Designing a minibinder for a class I SAM-dependent methyltransferase from Verrucomicrobiae

Target sequence: MLKNKVFICDTYHHFELPKNALASLSKALRADGEIILVDFKREEGASSDWIMNHVRAGESVFCREIESAGFEKTASYDILKDNYMVRFRKK

Starting binder: NLSLAEQRQKLADFIEREFPNLSPEQRAALRAFMRARGEGAKDTPPRSEPIRISELRKLLEEHSRARPGYPFILVEPNQ

Here is the predicted structure of the unmutated complex.
């Protein structure tokens, strides 16, 4: 069986209304639909000034936003140096 | 250590395997986007205006196509 999936890369940190964006995304996905998120690692003291000034939040905050919108994290991948990659499935 | 470009191309390969139902147009969009980012293209310009929900829905419907240097959302179509 085929699933609808969404890949969001270097984009999620631009969502100023993430709750509303996630509600729209959830509506567009099938049951069992998935999100693969790739965005910038953000660590105070380690990340560039550009990251700290332009990326709204780090992985933990964005993961919590997505989980609060009715998704569950199912995998994490460590294959990019400056980005994290996380998979979610719609509950 | 792989270059940024090599890392981004490997990510594109991974996503193509995970999204088996992408159209040829969507596959081209993915590779064009990853190539631009792997060659040191900057992230999208800083946002000067908030994204409205109607604009997000439109972006979600349209992001099956290549837009080098633009924020990237790719939606696998239903079968």
């Amino acid at each position: 069986m085929l699933k609808n999936k969404v890949f969001i890369c270097d984009t999620y940190h631009h969502f100023e209304l993430p709750k509303n964006a996630l509600a729209s995304l959830s509506k567009a996905l099938r049951a069992d639909g998935e999100i693969i998120l790739v965005d910038f690692k953000r660590e105070e003291g380690a990340s560039s000034d550009w990251i700290m000034n332009h990326v709204r939040a780090g992985e933990s905050v964005f993961c919590r936003e997505i989980e609060s919108a009715g998704f569950e994290k199912t995998a994490s991948y460590d294959i990019l140096k400056d980005n994290y990659m996380v998979r979610f499935r719609k509950k | 250590n792989l270059s940024l470009a090599e890392q981004r191309q490997k990510l594109a390969d991974f996503i193509e395997r995970e999204f088996p139902n992408l159209s040829p147009e969507q596959r081209a969009a993915l590779r064009a986007f990853m190539r631009a980012r792997g060659e040191g293209a900057k992230d999208t310009p800083p946002r000067s205006e908030p994204i409205r929900i109607s604009e997000l829905r439109k972006l979600l419907e349209e992001h099956s196509r290549a837009r080098p240097g633009y924020p990237f959302i790719l939606v696998e179509p239903n079968q």

Nothing here is measured: every structure and effect is a computed prediction.

Problem. The starting binder is the template. What follows from arginine in place of Pro77, in its second strand?

Solution. The predicted effect is neutral. Proline only grazes target Asn4, as does arginine, so the added charge appears to find no partner. The template stays.

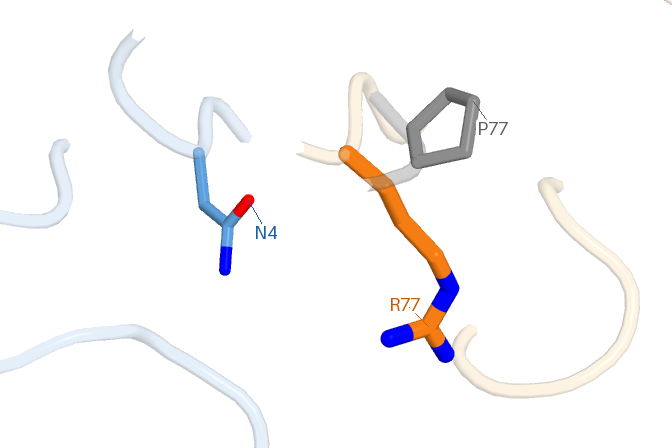
Arginine in place of Pro77 near target Asn4, with the old side chain gray, the new one orange and target residues blue. Dashes in these pictures mark polar contacts in a single prediction; the discussion ignores those that don't recur across predictions.

Problem. How does a design fare with tryptophan in place of Arg8, in the first helix, and leucine in place of Phe72, in the second strand?

Solution. The predicted effect is positive. Arg8 has no lasting target contact, whereas tryptophan lies against target Cys9, Leu80 and Asn83. Leucine keeps phenylalanine's contact with target Phe7 and its backbone hydrogen bonds to Cys9 and Thr11. The indole plausibly helps by covering a largely nonpolar patch, though neither mutation is tested alone. This design becomes the template.

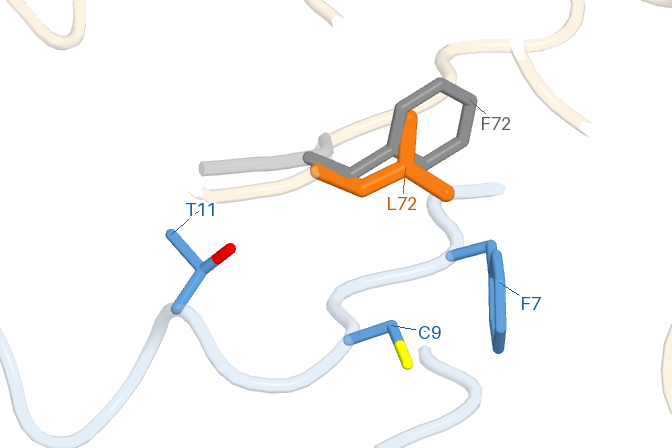
Leucine in place of Phe72, with target Phe7, Cys9 and Thr11.

Problem. What happens with two loop mutations, glutamate in place of Ile51 and aspartate in place of Asn78?

Solution. Little change is predicted. Glutamate gives up isoleucine's contacts with target His14 and Phe15 and its backbone hydrogen bonds to His14 and Glu16. Aspartate turns a simple contact with target Arg30 into a salt bridge and adds a backbone bond to Leu2. Loss and gain may cancel, and the template stays.

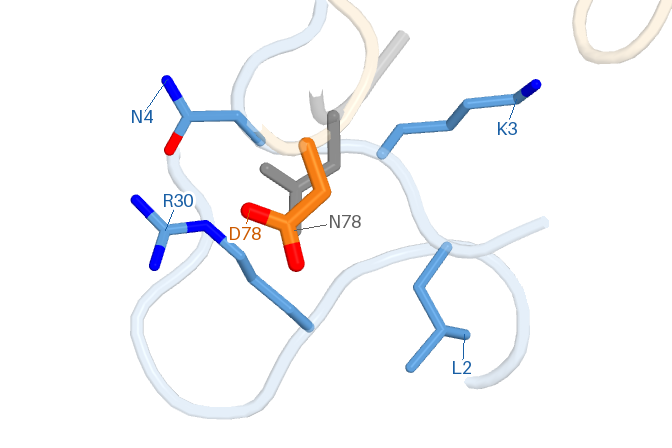
Aspartate in place of Asn78, with target Leu2, Lys3, Asn4 and Arg30.

Problem. What comes of leucine in place of Lys42, in a loop, with valine in place of Leu56, in the third helix?

Solution. The pair has a neutral predicted effect. Lysine's faint contact with target Trp50 disappears, while valine touches target Phe15 and Ala21 just as Leu56 does. Neither mutation is kept.

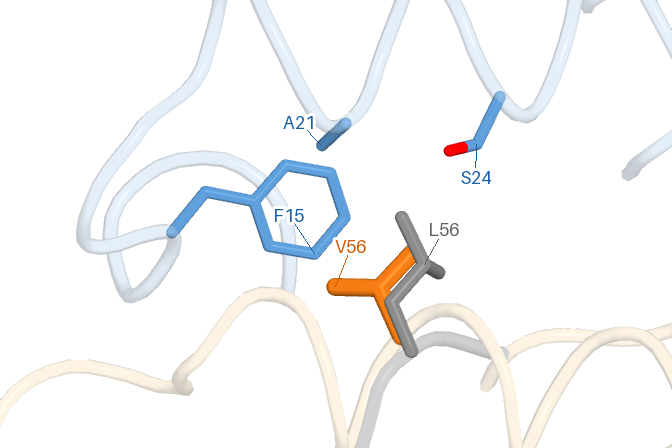
Valine in place of Leu56, with target Phe15, Ala21 and Ser24.

Problem. How does the binder respond to arginine in place of Phe19, just after the first helix, and valine in place of Leu74, in the second strand?

Solution. Here the predicted effect is negative. Phe19 nestles against target Lys5, Val6, Phe7 and Ile36, but arginine merely brushes Asn4. Valine loses Leu74's close contact and backbone pairing with target Phe7. Both mutations loosen the hold on this target strand, so either could be responsible. The template stays.

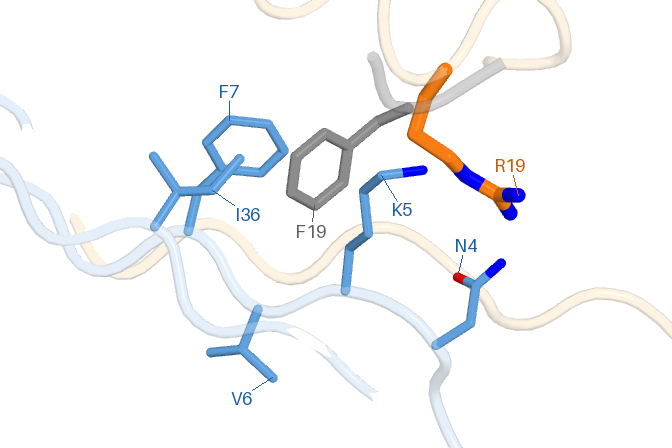
Arginine in place of Phe19, with target Asn4, Lys5, Val6, Phe7 and Ile36.

Problem. What does leucine in place of Lys42 do alone?

Solution. It makes no real difference to the prediction. Leucine now rests against target Phe40 and Trp50, where lysine only skims Trp50. The chemistry is well matched, yet the new contacts bring no benefit, and the template stays.

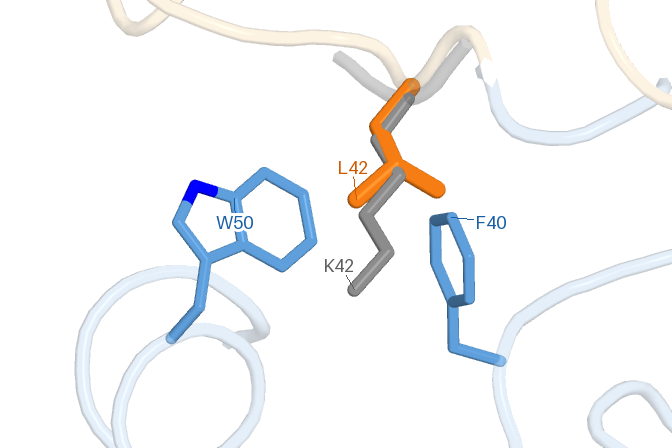
Leucine in place of Lys42, with target Phe40 and Trp50.

Problem. What results from leucine in place of Arg65, in the first strand, and alanine in place of Pro71, in the second?

Solution. Together they have a positive predicted effect. Position 65 stays off the target, and alanine keeps proline's contact with target Thr11 but loses His14. Elsewhere, binder Ile51 gains target Thr11, and binder Leu56 shifts from Phe15 toward Ser24 and Leu25. The contacts offer no clear explanation, though the binder may settle differently. This design is the new template.

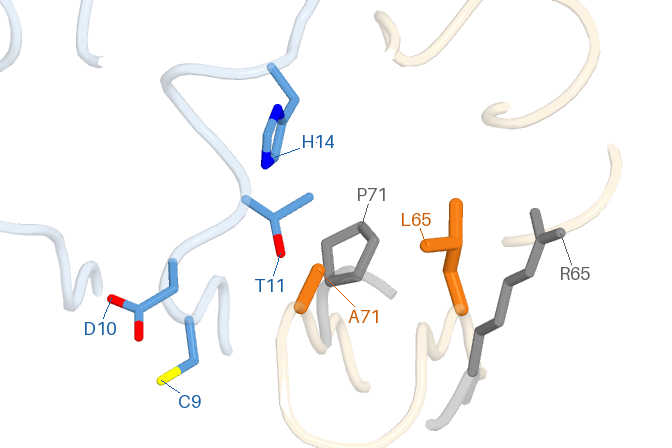
Alanine in place of Pro71 and leucine in place of Arg65, with target Cys9, Asp10, Thr11 and His14.

Problem. What is the effect of arginine in place of Lys10, in the first helix?

Solution. The predicted effect is negligible. Lysine leans on target Ile79, while arginine keeps the charge but hardly reaches it. That contact seems dispensable, and the template stays.

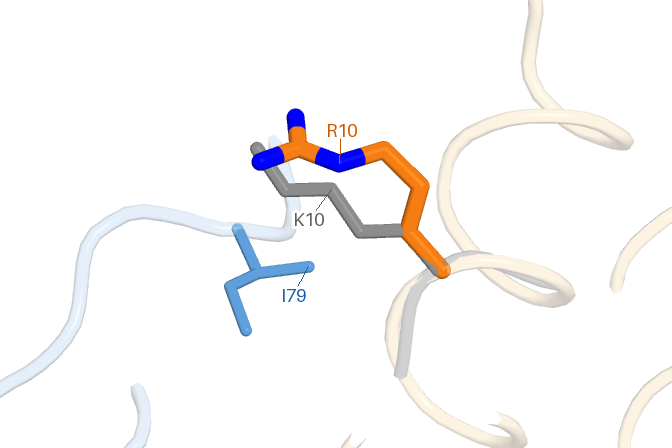
Arginine in place of Lys10, with target Ile79.

Problem. How does a design do with glutamate in place of Asp43, in a loop, and arginine in place of Ile53, in the third helix?

Solution. The prediction comes out about level. Glutamate preserves aspartate's hydrogen bonds to target His14 and Trp50. Arginine abandons isoleucine's contacts with target Leu17, Asn20 and Ala21, suggesting that they contribute little. The template is unchanged.

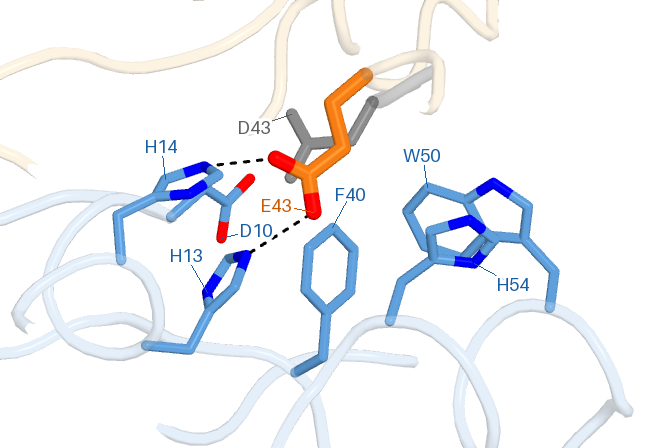
Glutamate in place of Asp43, with target Asp10, His13, His14, Phe40, Trp50 and His54.

Problem. What about tyrosine in place of Arg47, in a loop, and phenylalanine in place of Leu74?

Solution. This design's predicted effect is negative. Neither residue at 47 engages the target. Phenylalanine keeps leucine's contact and backbone pairing with target Phe7, but binder Leu30 loses Phe7, and binder Ile15 and Phe19 lose target Ile36. The larger ring may crowd its neighbors. The template stays.

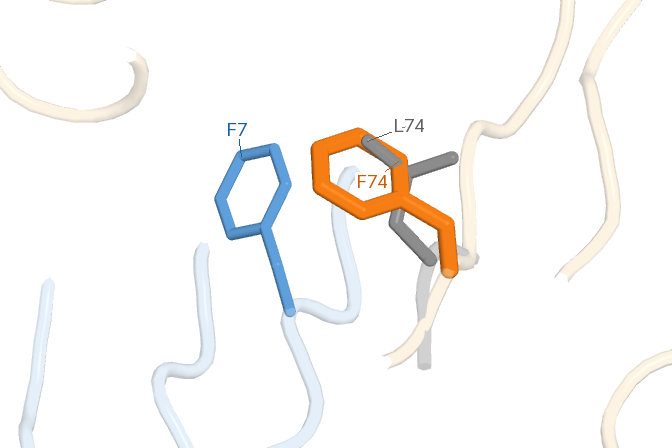
Phenylalanine in place of Leu74, with target Phe7.

Problem. What follows from histidine in place of Arg52, in a loop, and tyrosine in place of Leu72?

Solution. A negative effect is predicted. Histidine hydrogen bonds to target Glu16, which arginine only grazes, and tyrosine retains leucine's contacts. However, binder Phe19 loses target Ile36, binder Leu30 loses Phe7, and binder Ile51 loses its backbone bond to Glu16. Tyrosine's bulk or hydroxyl may disturb the nonpolar cluster. The template stays.

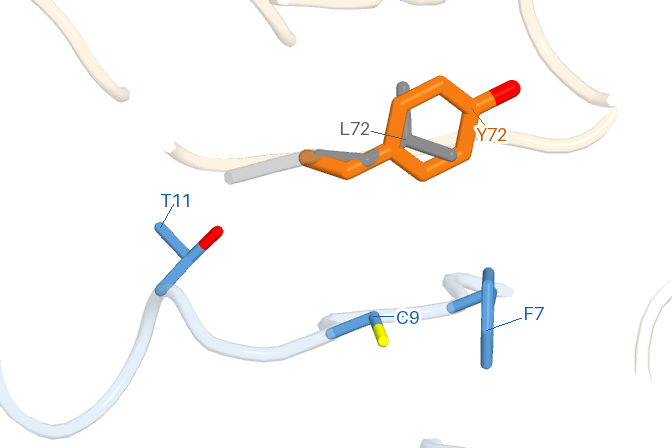
Tyrosine in place of Leu72, with target Phe7, Cys9 and Thr11.

Problem. What if tyrosine in place of Leu72 comes with methionine in place of Arg47?

Solution. The predicted effect is again negative. Position 47 remains away from the target and tyrosine keeps leucine's contacts, but binder Phe19 and Leu30 suffer the same losses as before. The repetition points to tyrosine as the likely cause. Neither mutation is kept.

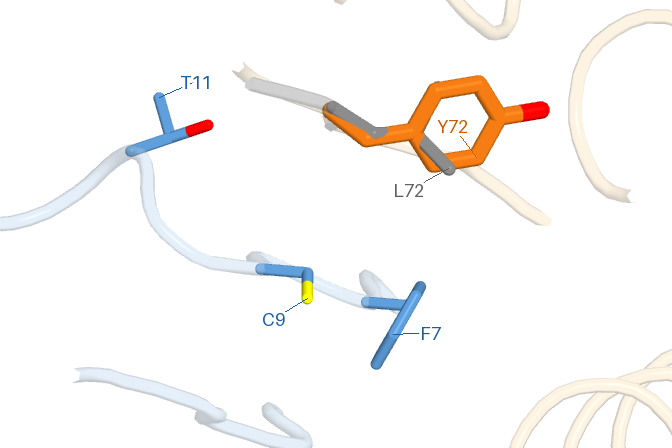
Tyrosine in place of Leu72, with target Phe7, Cys9 and Thr11.

Problem. How does arginine in place of Phe19 fare alongside histidine in place of Gln79, at the binder's C-terminus?

Solution. The predicted effect is strongly negative. Arginine keeps target Lys5 and Ile36 but loses Val6 and Phe7, and it brings positive charge close to target Lys5 and Arg87. Histidine loses only glutamine's light touch on target Asn4, although binder Pro77 and Asn78 also let go of it. Both Arg19 designs suffer, which suggests this site needs a nonpolar side chain. The template stays.

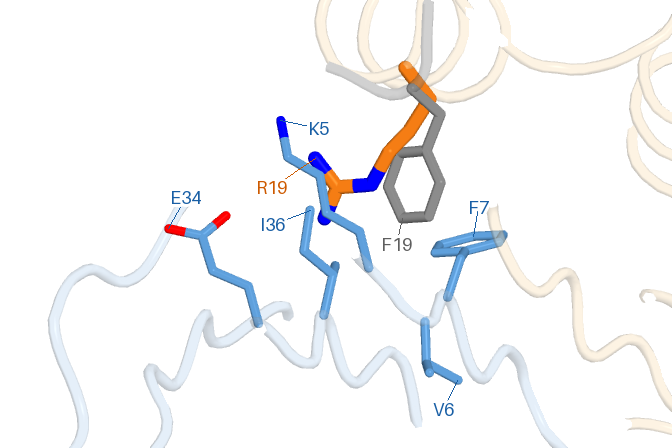
Arginine in place of Phe19, with target Lys5, Val6, Phe7, Glu34 and Ile36.

Problem. What happens with proline in place of Glu18, in the first helix, and leucine in place of Ile51?

Solution. A large negative effect is predicted. Proline touches target Ile36 and keeps the backbone bond to Lys5, but forfeits glutamate's salt bridges to target Lys5 and Arg87. It may also distort the helix. Leucine loses target Thr11 while keeping isoleucine's other contacts. Proline looks the likelier cause, but is not tested alone. The template stays.

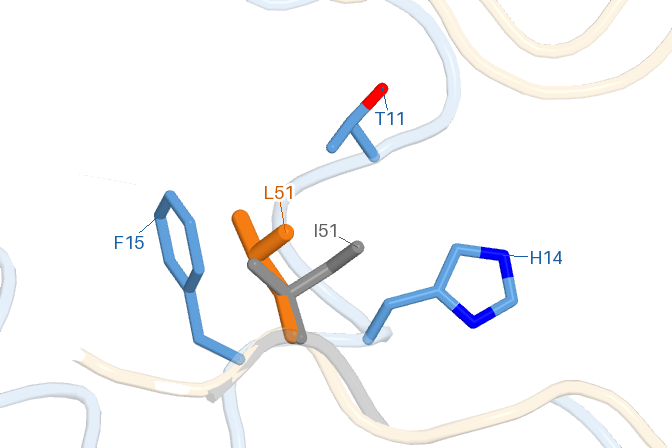
Leucine in place of Ile51, with target Thr11, His14 and Phe15.

Problem. What comes of pairing leucine in place of Ile51 with phenylalanine in place of Leu74?

Solution. For this pair the predicted effect is negative. Leu51 loses target Thr11 and the backbone bond to Glu16. Phe74 holds target Phe7, but once more binder Leu30 loses Phe7 and binder Ile15 and Phe19 lose Ile36. This fits crowding at 74, though Leu51 may contribute. The template stays.

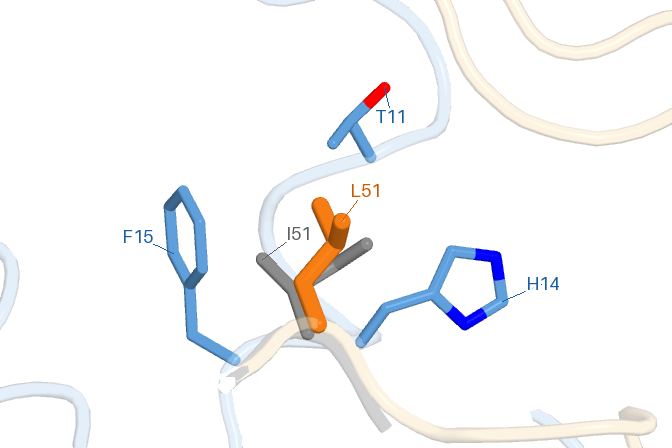
Leucine in place of Ile51, with target Thr11, His14 and Phe15.

Problem. What does valine in place of Leu56 do alone on the present template?

Solution. Its predicted effect is positive. Leucine contacts target Ala21, Ser24 and Leu25; valine sits against Phe15 and Ala21, while binder Leu60 picks up Ser24. The smaller side chain may seat the helix better. Earlier, paired with Leu42, valine was neutral on a template whose Leu56 already reached Phe15, so the benefit appears to depend on context. This design becomes the template.

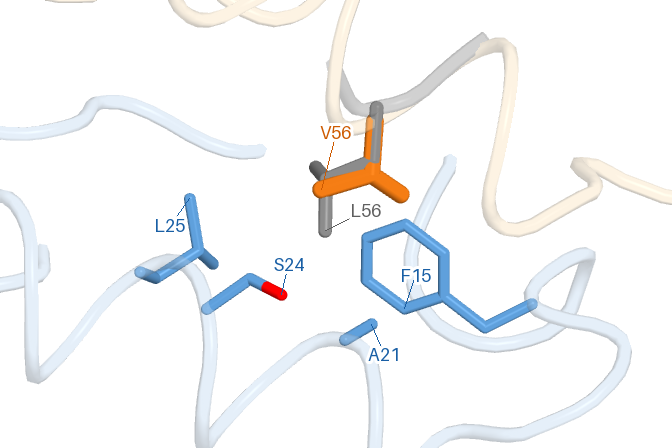
Valine in place of Leu56, with target Phe15, Ala21, Ser24 and Leu25.

That design is the best overall, carrying Trp8, Val56, Leu65, Ala71 and Leu72. It is predicted to be far better than the starting binder, with a confidently modelled interface.

Final binder: NLSLAEQWQKLADFIEREFPNLSPEQRAALRAFMRARGEGAKDTPPRSEPIRISEVRKLLEEHSLARPGYALILVEPNQ

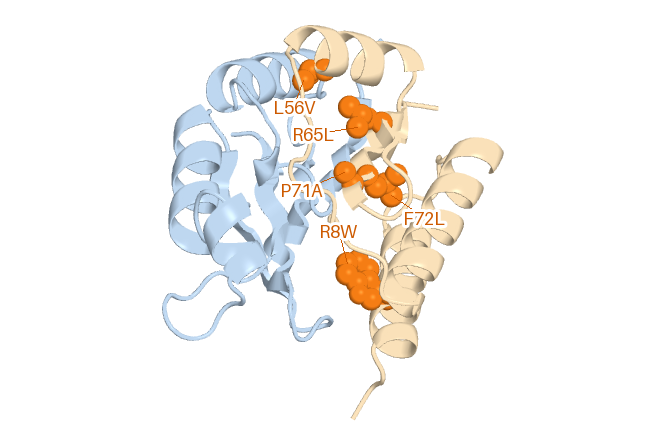
The whole final complex, with the target pale blue, the binder pale orange and side chains that differ from the start as orange spheres.

The predictions favor a binder whose strand, at positions 72 to 76, pairs with the target's backbone from Asn4 to Thr11. Around target Phe7 and Ile36 they favor a snug nonpolar cluster of binder Ile15, Phe19, Leu30, Leu72 and Leu74. They also favor glutamate at 18 facing target Lys5 and Arg87, and valine at 56 against Phe15 and Ala21. Tryptophan at 8, over target Cys9 and Leu80, is favored together with Leu72, and Leu65 together with Ala71.

Judging from paired mutations, the predictions argue against arginine at 19, proline at 18, tyrosine at 72, valine or phenylalanine at 74, and possibly leucine at 51. Positions 10, 42, 43, 53 and 77 tolerate the mutations tried, and extra contacts alone do not ensure a predicted gain.